Interviewer: The target is S-adenosylmethionine decarboxylase from Actinomycetes: MTTPETDVEREIRAMVADATRLDPEYLAGLPADTELFGPQIALTSLAGVALLAAVKKRYDVDVADLDIGLDSLESIGTLARFVTRVIHPDAP

The starting antibody Fv, numbered sequentially along each chain, is: VH: QVQLVQSGAEVKKPGASVKVSCKASGYNLTFSAIHWVRQAPGQGLEWMGRIILDNDDTKYAPRLQDRVTMTRDTSTSTVYMELSSLRSEDTAVYYCARYITRGPDYWGQGTTVTVSS VL: DVVMTQSPLSLPVTLGQPASISCKSSQSLPNFLQKLGMNWFQQRPGQSPRRLIYEVSKRDSGVPDRFSGSGSGTDFTLKISRVEAEDVGVYYCMQYYINSVTFGQGTRLEIK

Here is the predicted structure of the unmutated complex.
């Protein structure tokens, strides 16, 4: 079943792969609760900046400027849920 | 203007509970979080936790997580912090605060809670 | 557990002289997150805390330019270029790390 969050998550995974140069198929296989700064992704500071720039470009969401945006960088899934909530504020 | 207004001072006995309120006004509450920070007399600041106003998402400091509960009432834009099983070392000023990355922070005026036998 | 250690804990300063406060993190945090979540607060006597510095070095609105922040890795510094009487109070560093906030123990600045 495809939801707005599932669509955003798919795009977030692609952005992570591009920022980290990791294999897109490897990222597609990781659980959504995989930590962005944990050992499986190991997002560096440069890659993190690139990821946030990609999110800003695609969704017009500036993660660092929002009250709870930094918490969203915990995992793939938390970032996708946060972005989805910002772009669809009335969705359940 | 932005305001965080807290409930008044409390005097409690050991073993009781206290519930402090914090009413937020004057700003866009979308994706807003309220943090709770306490300060014992003559001591530093201790973070207790935070609640997100939109969805009741809470995170608590590990040292307090079994005694603290944070709730919200969206109709009045008010958050509550309840601390149970009070001890004398819980005597402190309790602050609610809004942390804003890249903007000014806003702190409530503080609520003094005194726990004495 | 992340611990933020400030030094000195008490800082007597002559009016008009510079002051410097150090804050050290017990953990190496991801530099990106550490930078975004590194703050300094001032608490004047009898008042609620007030944010002075965010993102290591950015001054909050209305903060005089005699206050500056710097640092990287685990070592961070707040400087006051010329201490004024209104600067008396306690200064706290604060590290935000995903879903967690830690304050330093505070540095009390006094005029001697």
């Amino acid at each position: 079943m495809t939801t707005p969050e599932t669509d955003v998550e798919r795009e977030i995974r692609a952005m992570v792969a591009d920022a980290t140069r990791l294999d897109p198929e490897y990222l597609a296989g990781l659980p959504a609760d995989t930590e962005l700064f944990g050992p499986q992704i190991a997002l560096t500071s440069l890659a993190g900046v690139a990821l946030l720039a990609a999110v800003k470009k695609r969704y017009d969401v500036d993660v660092a400027d929002l009250d709870i945006g930094l918490d969203s960088l915990e995992s793939i899934g938390t970032l996708a849920r946060f972005v989805t909530r910002v772009i669809h504020p009335d969705a359940p | 203007q932005v305001q965080l207004v807290q409930s008044g001072a409390e005097v409690k006995k050991p073993g009781a509970s206290v519930k402090v309120s914090c009413k937020a006004s004057g700003y866009n509450l979308t994706f807003s979080a309220i943090h709770w920070v306490r300060q014992a007399p003559g001591q530093g600041l201790e973070w207790m936790g935070r609640i997100i106003l939109d969805n009741d998402d809470t995170k608590y400091a590990p040292r307090l997580q079994d005694r603290v509960t944070m709730t919200r009432d969206t109709s009045t834009s008010t958050v509550y912090m309840e601390l149970s099983s009070l001890r004398s070392e819980d005597t402190a000023v309790y602050y609610c605060a809004r942390y804003i990355t890249r903007g000014p922070d806003y702190w409530g005026q503080g609520t003094t809670v005194t726990v004495s036998s | 557990d992340v611990v933020m250690t400030q030094s000195p804990l008490s800082l007597p300063v002559t009016l008009g002289q510079p002051a410097s406060i150090s804050c050290k993190s017990s953990q190496s945090l991801p530099n990106f997150l550490q930078k975004l979540g590194m703050n300094w607060f001032q608490q004047r006597p009898g008042q609620s805390p007030r944010r002075l510095i965010y993102e290591v070095s950015k001054r909050d609105s209305g903060v005089p330019d005699r206050f500056s922040g710097s640092g990287s890795g685990t070592d961070f510094t707040l400087k006051i270029s010329r201490v004024e009487a209104e600067d008396v109070g306690v200064y706290y560093c604060m590290q935000y790390y995903i879903n967690s906030v830690t304050f330093g123990q505070g540095t009390r600045l006094e005029i001697k």

Designer: All the structures and binding effects here are computed predictions, not laboratory measurements.

Interviewer: What would you expect from VH F31->L in CDR-H1?

Designer: Expect stronger binding, so this becomes the running best. Phenylalanine rests against target I68, R85 and V86, while leucine keeps only R85. The contacts alone don't explain the gain.

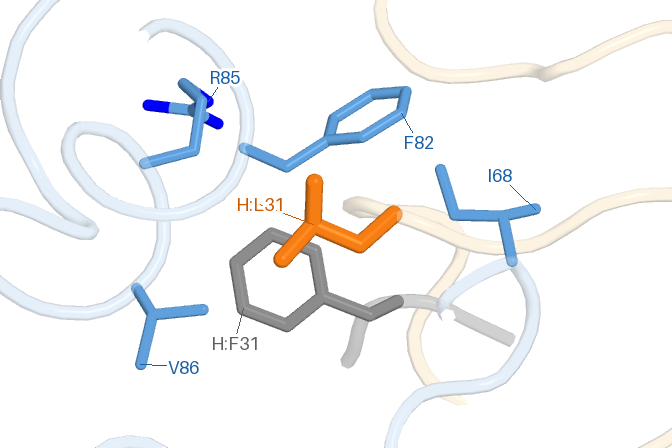
VH F31->L, with the old side chain gray, the new one orange, and target I68, F82, R85 and V86 blue. Here and below, any dashes link polar atoms that lie close in one sampled model; a bond that most other predictions lack is treated as absent in the text.

Interviewer: Give a verdict on VH Y99->F in CDR-H3: tighter, looser or the same?

Designer: Much looser, by prediction, so tyrosine stays. Removing the hydroxyl trades a faint contact with target D67 for one with target I68, too little to explain the drop.

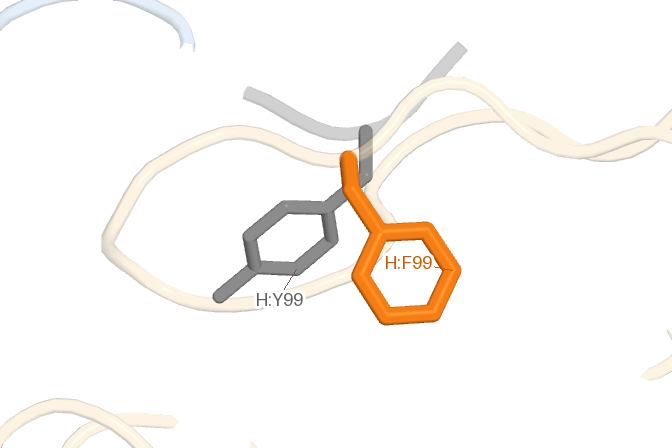
VH Y99->F, with no target residue near enough to draw.

Interviewer: How does VL Y97->G in CDR-L3 look?

Designer: Poor; predicted binding deteriorates. Tyrosine grazes target F37, and glycine grazes target D71. With so little direct contact, the cost may come from a more flexible loop.

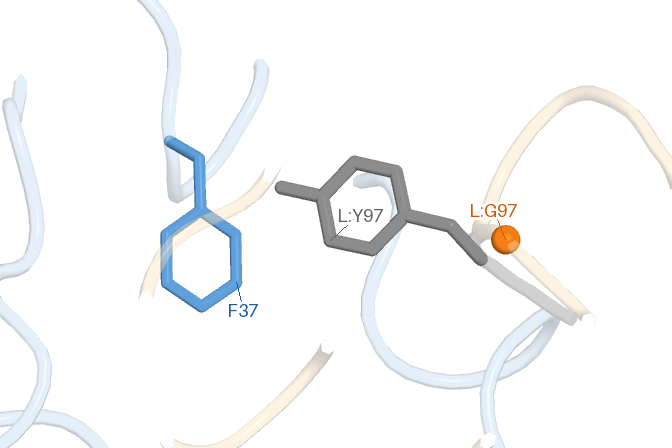
VL Y97->G beside target F37.

Interviewer: What's the likely effect of VH Y27->F with VL Y97->L?

Designer: A predicted gain, and both join the running best. VH position 27, in CDR-H1, has no stable target contact either way, and VL position 97 goes from brushing target F37 to brushing D71. VH L31 also picks up target F82. Neither substitution can take the credit alone.

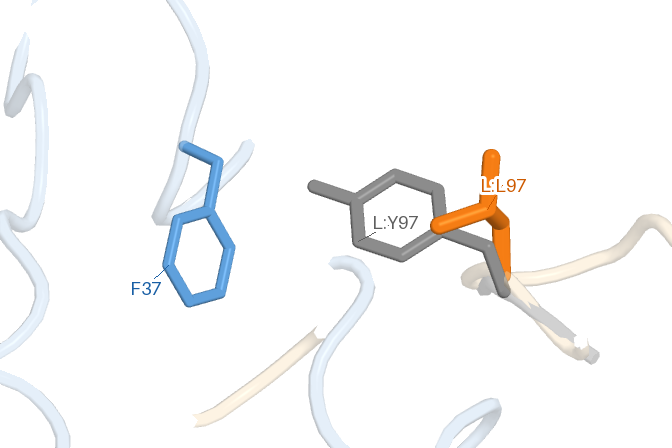
VL Y97->L beside target F37.

Interviewer: What would you expect from VH L31->R?

Designer: Expect weaker binding, so leucine stays. It lies against target F82, R85 and V86, whereas arginine only skims D67, I68, R85 and V86. A positive charge probably suits this partly hydrophobic patch poorly, especially beside target R85.

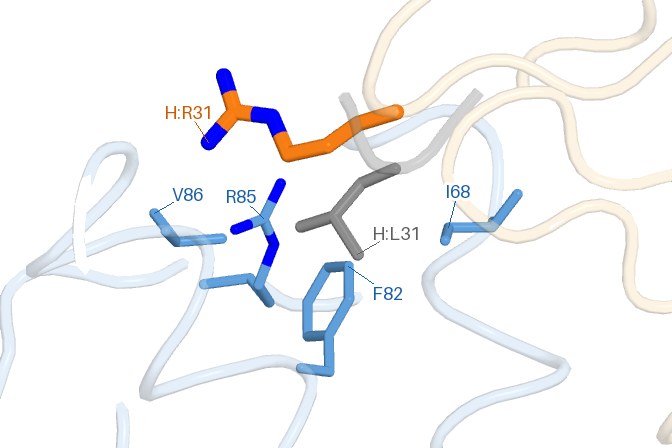
VH L31->R with target I68, F82, R85 and V86.

Interviewer: Tighter, looser or the same with VH I100->T and VL N99->Y, in the two CDR3 loops?

Designer: Far looser in the model. Threonine gives up most of isoleucine's contact with target D67. Tyrosine leans on target E35 and E74 but lacks asparagine's hydrogen bonds to D71 and E74. Either substitution could be responsible, and neither is kept.

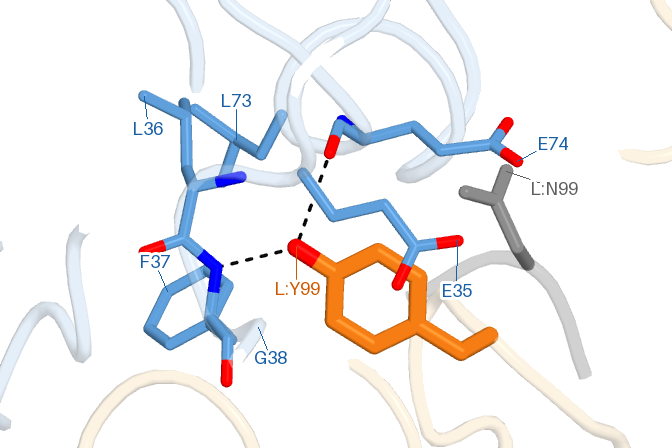
VL N99->Y, with the old binder laid onto the new pose, near target E35, F37, L73 and E74.

Interviewer: How does VL G37->V in CDR-L1 look?

Designer: Very poor; predicted binding falls sharply. Glycine just reaches target L70, and valine holds no lasting contact. The loop may have no room for a branched side chain, though the contacts don't establish that.

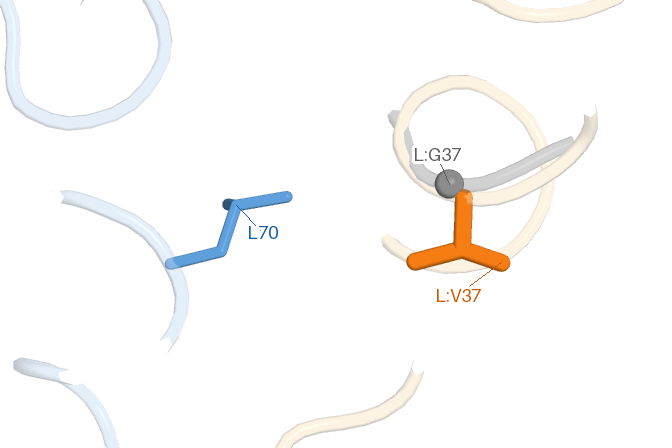
VL G37->V near target L70.

Interviewer: What's the likely effect of VL L33->K in the same loop?

Designer: A large predicted loss. Leucine sits against target F37, where a charge is plausibly unwelcome. The model cannot place this variant reliably, so its new contacts are unknown.

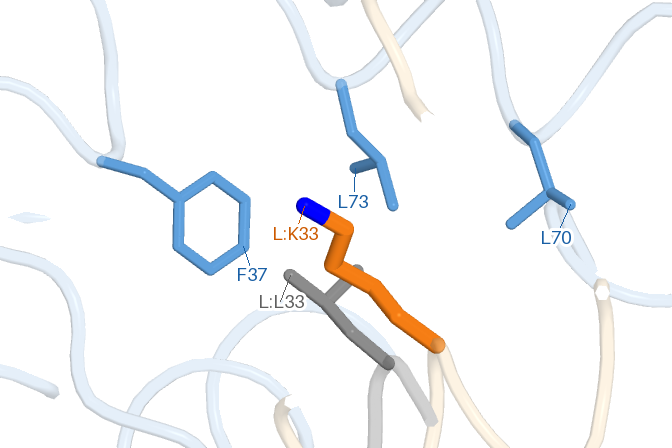
VL L33->K with target F37, L70 and L73.

Interviewer: What would you expect from VL Y96->K in CDR-L3?

Designer: Expect stronger binding, and lysine enters the running best. Tyrosine contacts target L70 and hydrogen-bonds to D71; lysine lies along target D67 and forms a salt bridge with D71. A positive charge seems well matched to these aspartates. VH H35 also gains a hydrogen bond to target D67, and VH I100 meets target L66.

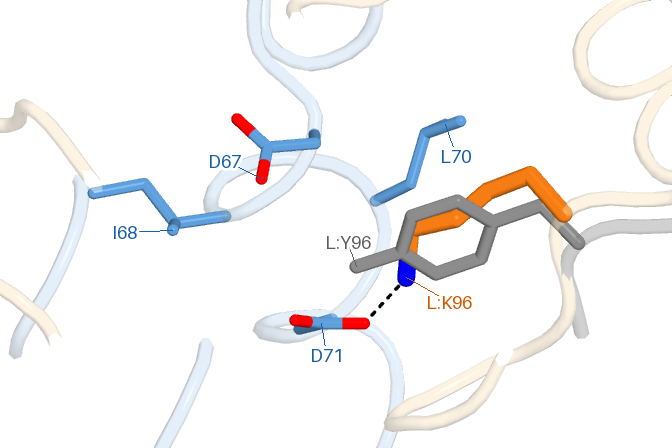
VL Y96->K among target D67, I68, L70 and D71.

Interviewer: What's your verdict on VL N99->R?

Designer: Looser, the model predicts. Arginine forms salt bridges with target E35 and E74, but the backbone hydrogen bond to target D71 disappears, and VH D57 ends up near the like-charged target E74. Those costs apparently outweigh the new charge pairs.

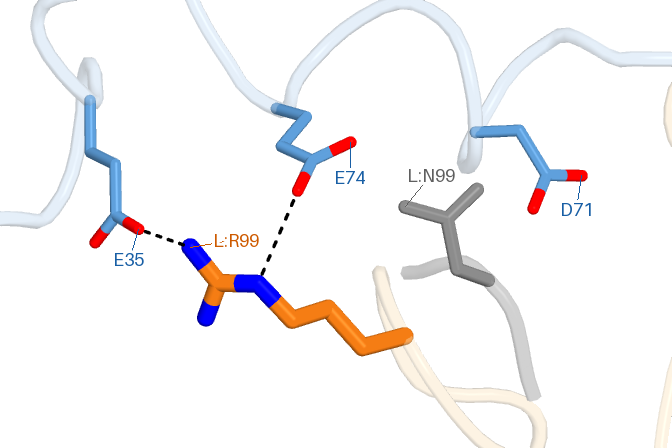
VL N99->R with target E35, D71 and E74.

Interviewer: How does VL K96->I look?

Designer: Very poor; modelled binding drops steeply, so lysine stays. Isoleucine touches target L70 but loses the D67 contact and the D71 salt bridge. Lysine, tyrosine and isoleucine rank in that order, suggesting that target D71 prefers a positive partner, then a hydrogen-bond donor.

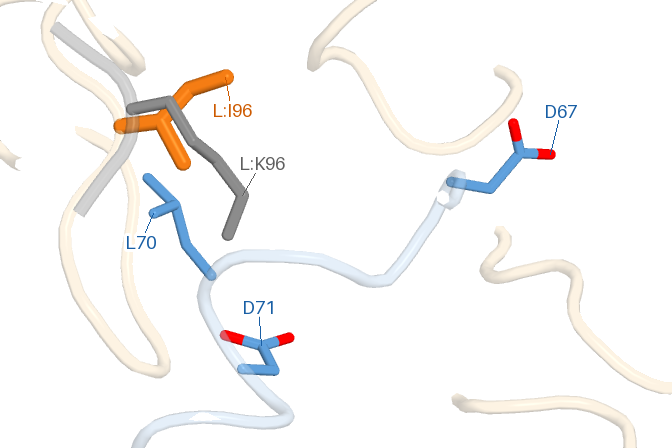
VL K96->I with target D67, L70 and D71.

Interviewer: What's the likely effect of VL F32->Y plus VL L33->M in CDR-L1?

Designer: A large computed loss. Phenylalanine nestles among target F37, S45, G48, V49, L52 and L73. Tyrosine retains only V49, L52 and the backbone hydrogen bond to S45, while methionine keeps target F37 and adds L70. The hydroxyl may fit this nonpolar site badly, but the two effects can't be separated.

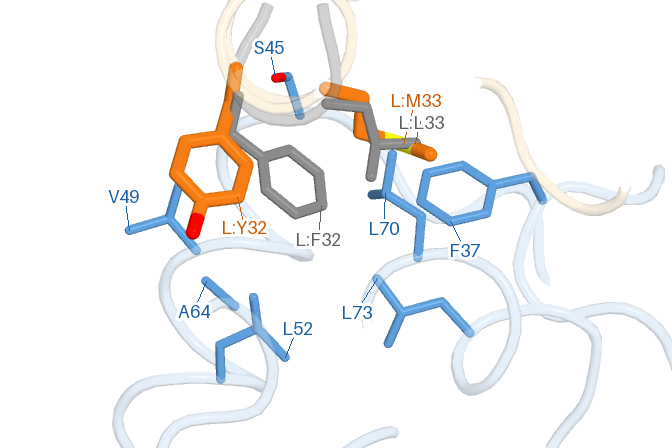
VL F32->Y and VL L33->M with target F37, S45, V49, L52, L70 and L73.

Interviewer: What would you expect from VH L31->V with VL I98->L in CDR-L3?

Designer: Expect much weaker binding. VH position 31 keeps target L66 but loses I68 and V86. VL position 98 keeps target L73 but loses F37, D71 and E74. Both remain hydrophobic, so shape probably matters at one or both sites.

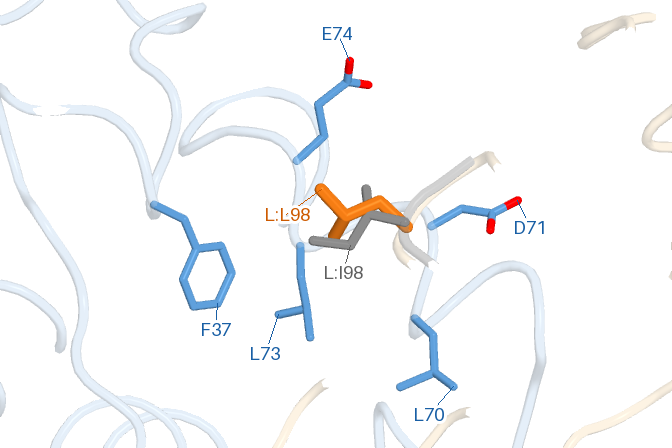
VL I98->L with target F37, L70, D71, L73 and E74.

Interviewer: Tighter, looser or the same for VH T101->V in CDR-H3?

Designer: About the same by prediction, and the running best keeps threonine. Valine loses the hydrogen bonds to the backbone of target A64, L66 and D67, yet preserves the backbone pairing with D65 and contact with D65, L66 and L70. Size may count for more than the hydroxyl.

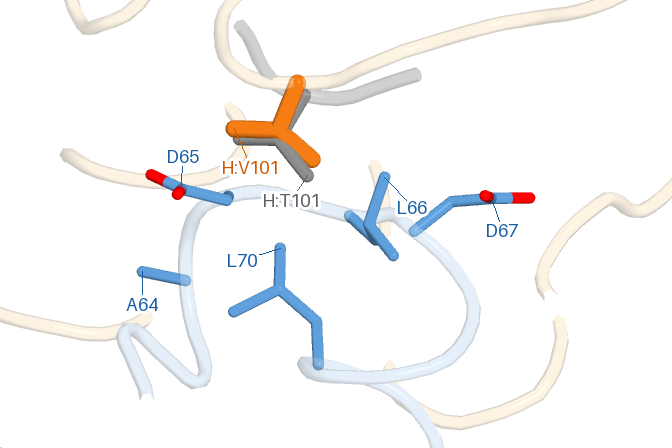
VH T101->V with target A64, D65, L66, D67 and L70.

Interviewer: How do VH I100->K and VL S100->H, in the CDR3 loops, look together?

Designer: Poor; predicted binding declines. Lysine exchanges contact with target L66 for a salt bridge to D67, and histidine loses serine's slight touch on target D71. VH H35 also loses its bond to target D67. The blame can't be assigned to either alone.

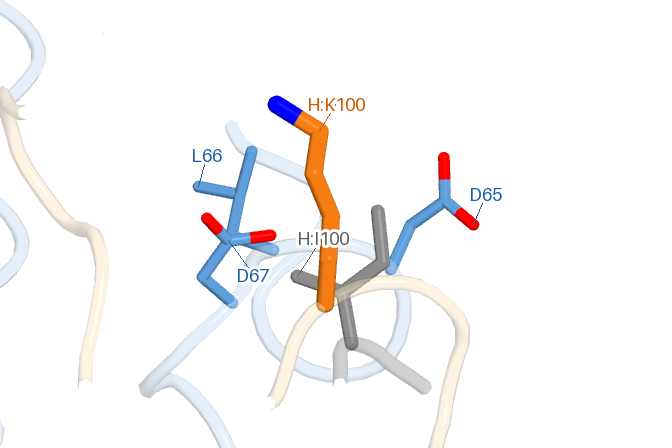
VH I100->K with target D65, L66 and D67.

Interviewer: What's the likely effect of VH T101->D?

Designer: A predicted loss. Threonine's network along target A64 to D67 gives way to a glancing contact with L66. Since valine is tolerated, the likelier problem is a negative charge near target D65 and D67.

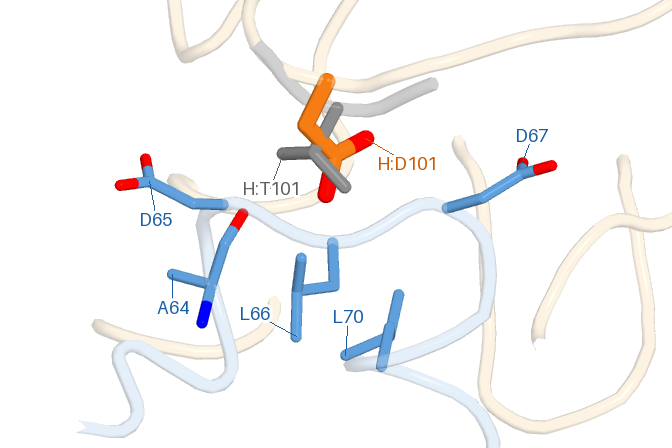
VH T101->D with target A64, D65, L66, D67 and L70.

Interviewer: What would you expect from VH R102->G, next along the loop?

Designer: Expect weaker binding. Arginine holds target D65 through both a salt bridge and a backbone hydrogen bond, while glycine makes no persistent contact. Lost charge and added flexibility could both contribute.

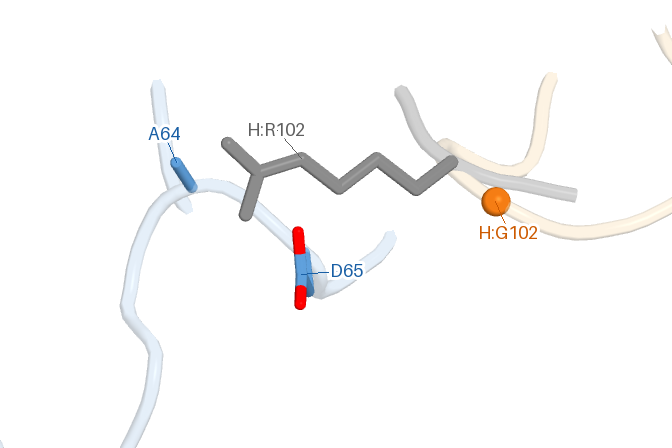
VH R102->G beside target A64 and D65.

Interviewer: What's your verdict on VH A33->I in CDR-H1 with VH T101->K?

Designer: Looser in the model. Isoleucine presses on target D67 and I68, which alanine hardly reaches. Lysine keeps a hydrogen bond to target A64 and contact with D65, but loses threonine's other interactions. That loss may dominate, though neither substitution is isolated.

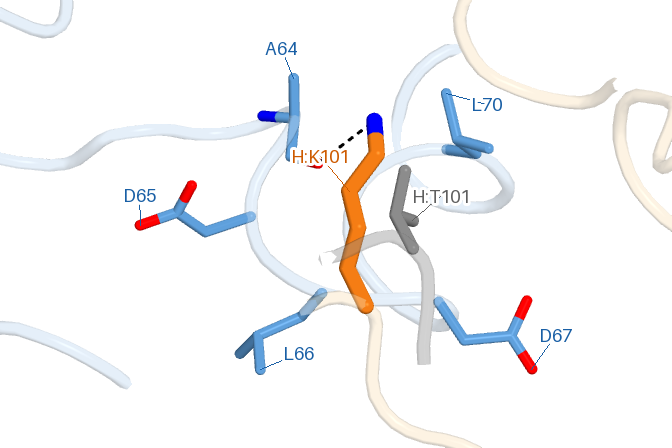
VH T101->K with target A64, D65, L66, D67 and L70.

Interviewer: Which design ranks highest overall?

Designer: The one carrying VH Y27->F, VH F31->L, VL Y96->K and VL Y97->L. It is predicted to bind far better than the start, with a confidently modelled interface: VH: QVQLVQSGAEVKKPGASVKVSCKASGFNLTLSAIHWVRQAPGQGLEWMGRIILDNDDTKYAPRLQDRVTMTRDTSTSTVYMELSSLRSEDTAVYYCARYITRGPDYWGQGTTVTVSS VL: DVVMTQSPLSLPVTLGQPASISCKSSQSLPNFLQKLGMNWFQQRPGQSPRRLIYEVSKRDSGVPDRFSGSGSGTDFTLKISRVEAEDVGVYYCMQKLINSVTFGQGTRLEIK

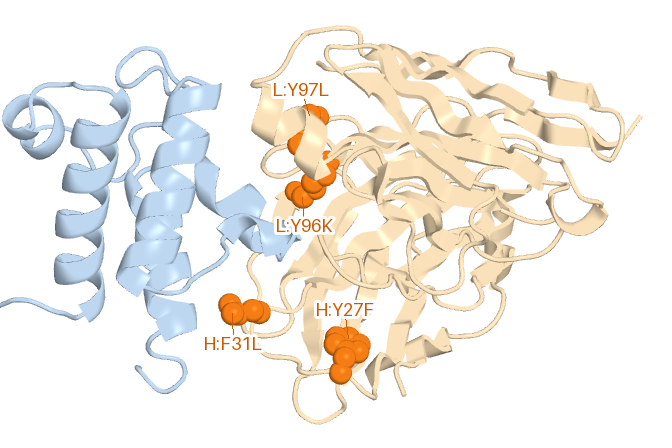
The final complex, with the target pale blue, the binder pale orange and the side chains that differ from the start as orange spheres.

Interviewer: What does this target want from a binder?

Designer: Along its acidic stretch, the predictions favor well-placed positive and polar partners. VL K96 and VH R50 pair with target D71, and VH R102 with target D65. VH H35 hydrogen-bonds to target D67, and VL N99 to target D71 and E74. VH position 101 suits a compact, uncharged threonine or valine.

On the nonpolar surfaces, they favor closely fitting hydrophobic side chains: VL F32, L33 and I98 around target F37, and VH L31 against target L66, I68 and V86. They also favor keeping VH Y99 and VL G37 and avoiding glycine at VL position 97, for less clear reasons.

They disfavor positive charge at VH position 31 or VL position 33, negative charge at VH position 101, and removing the charge from VL K96 or VH R102. As arginine at VL position 99 suggests, an extra salt bridge may not pay when it displaces existing contacts.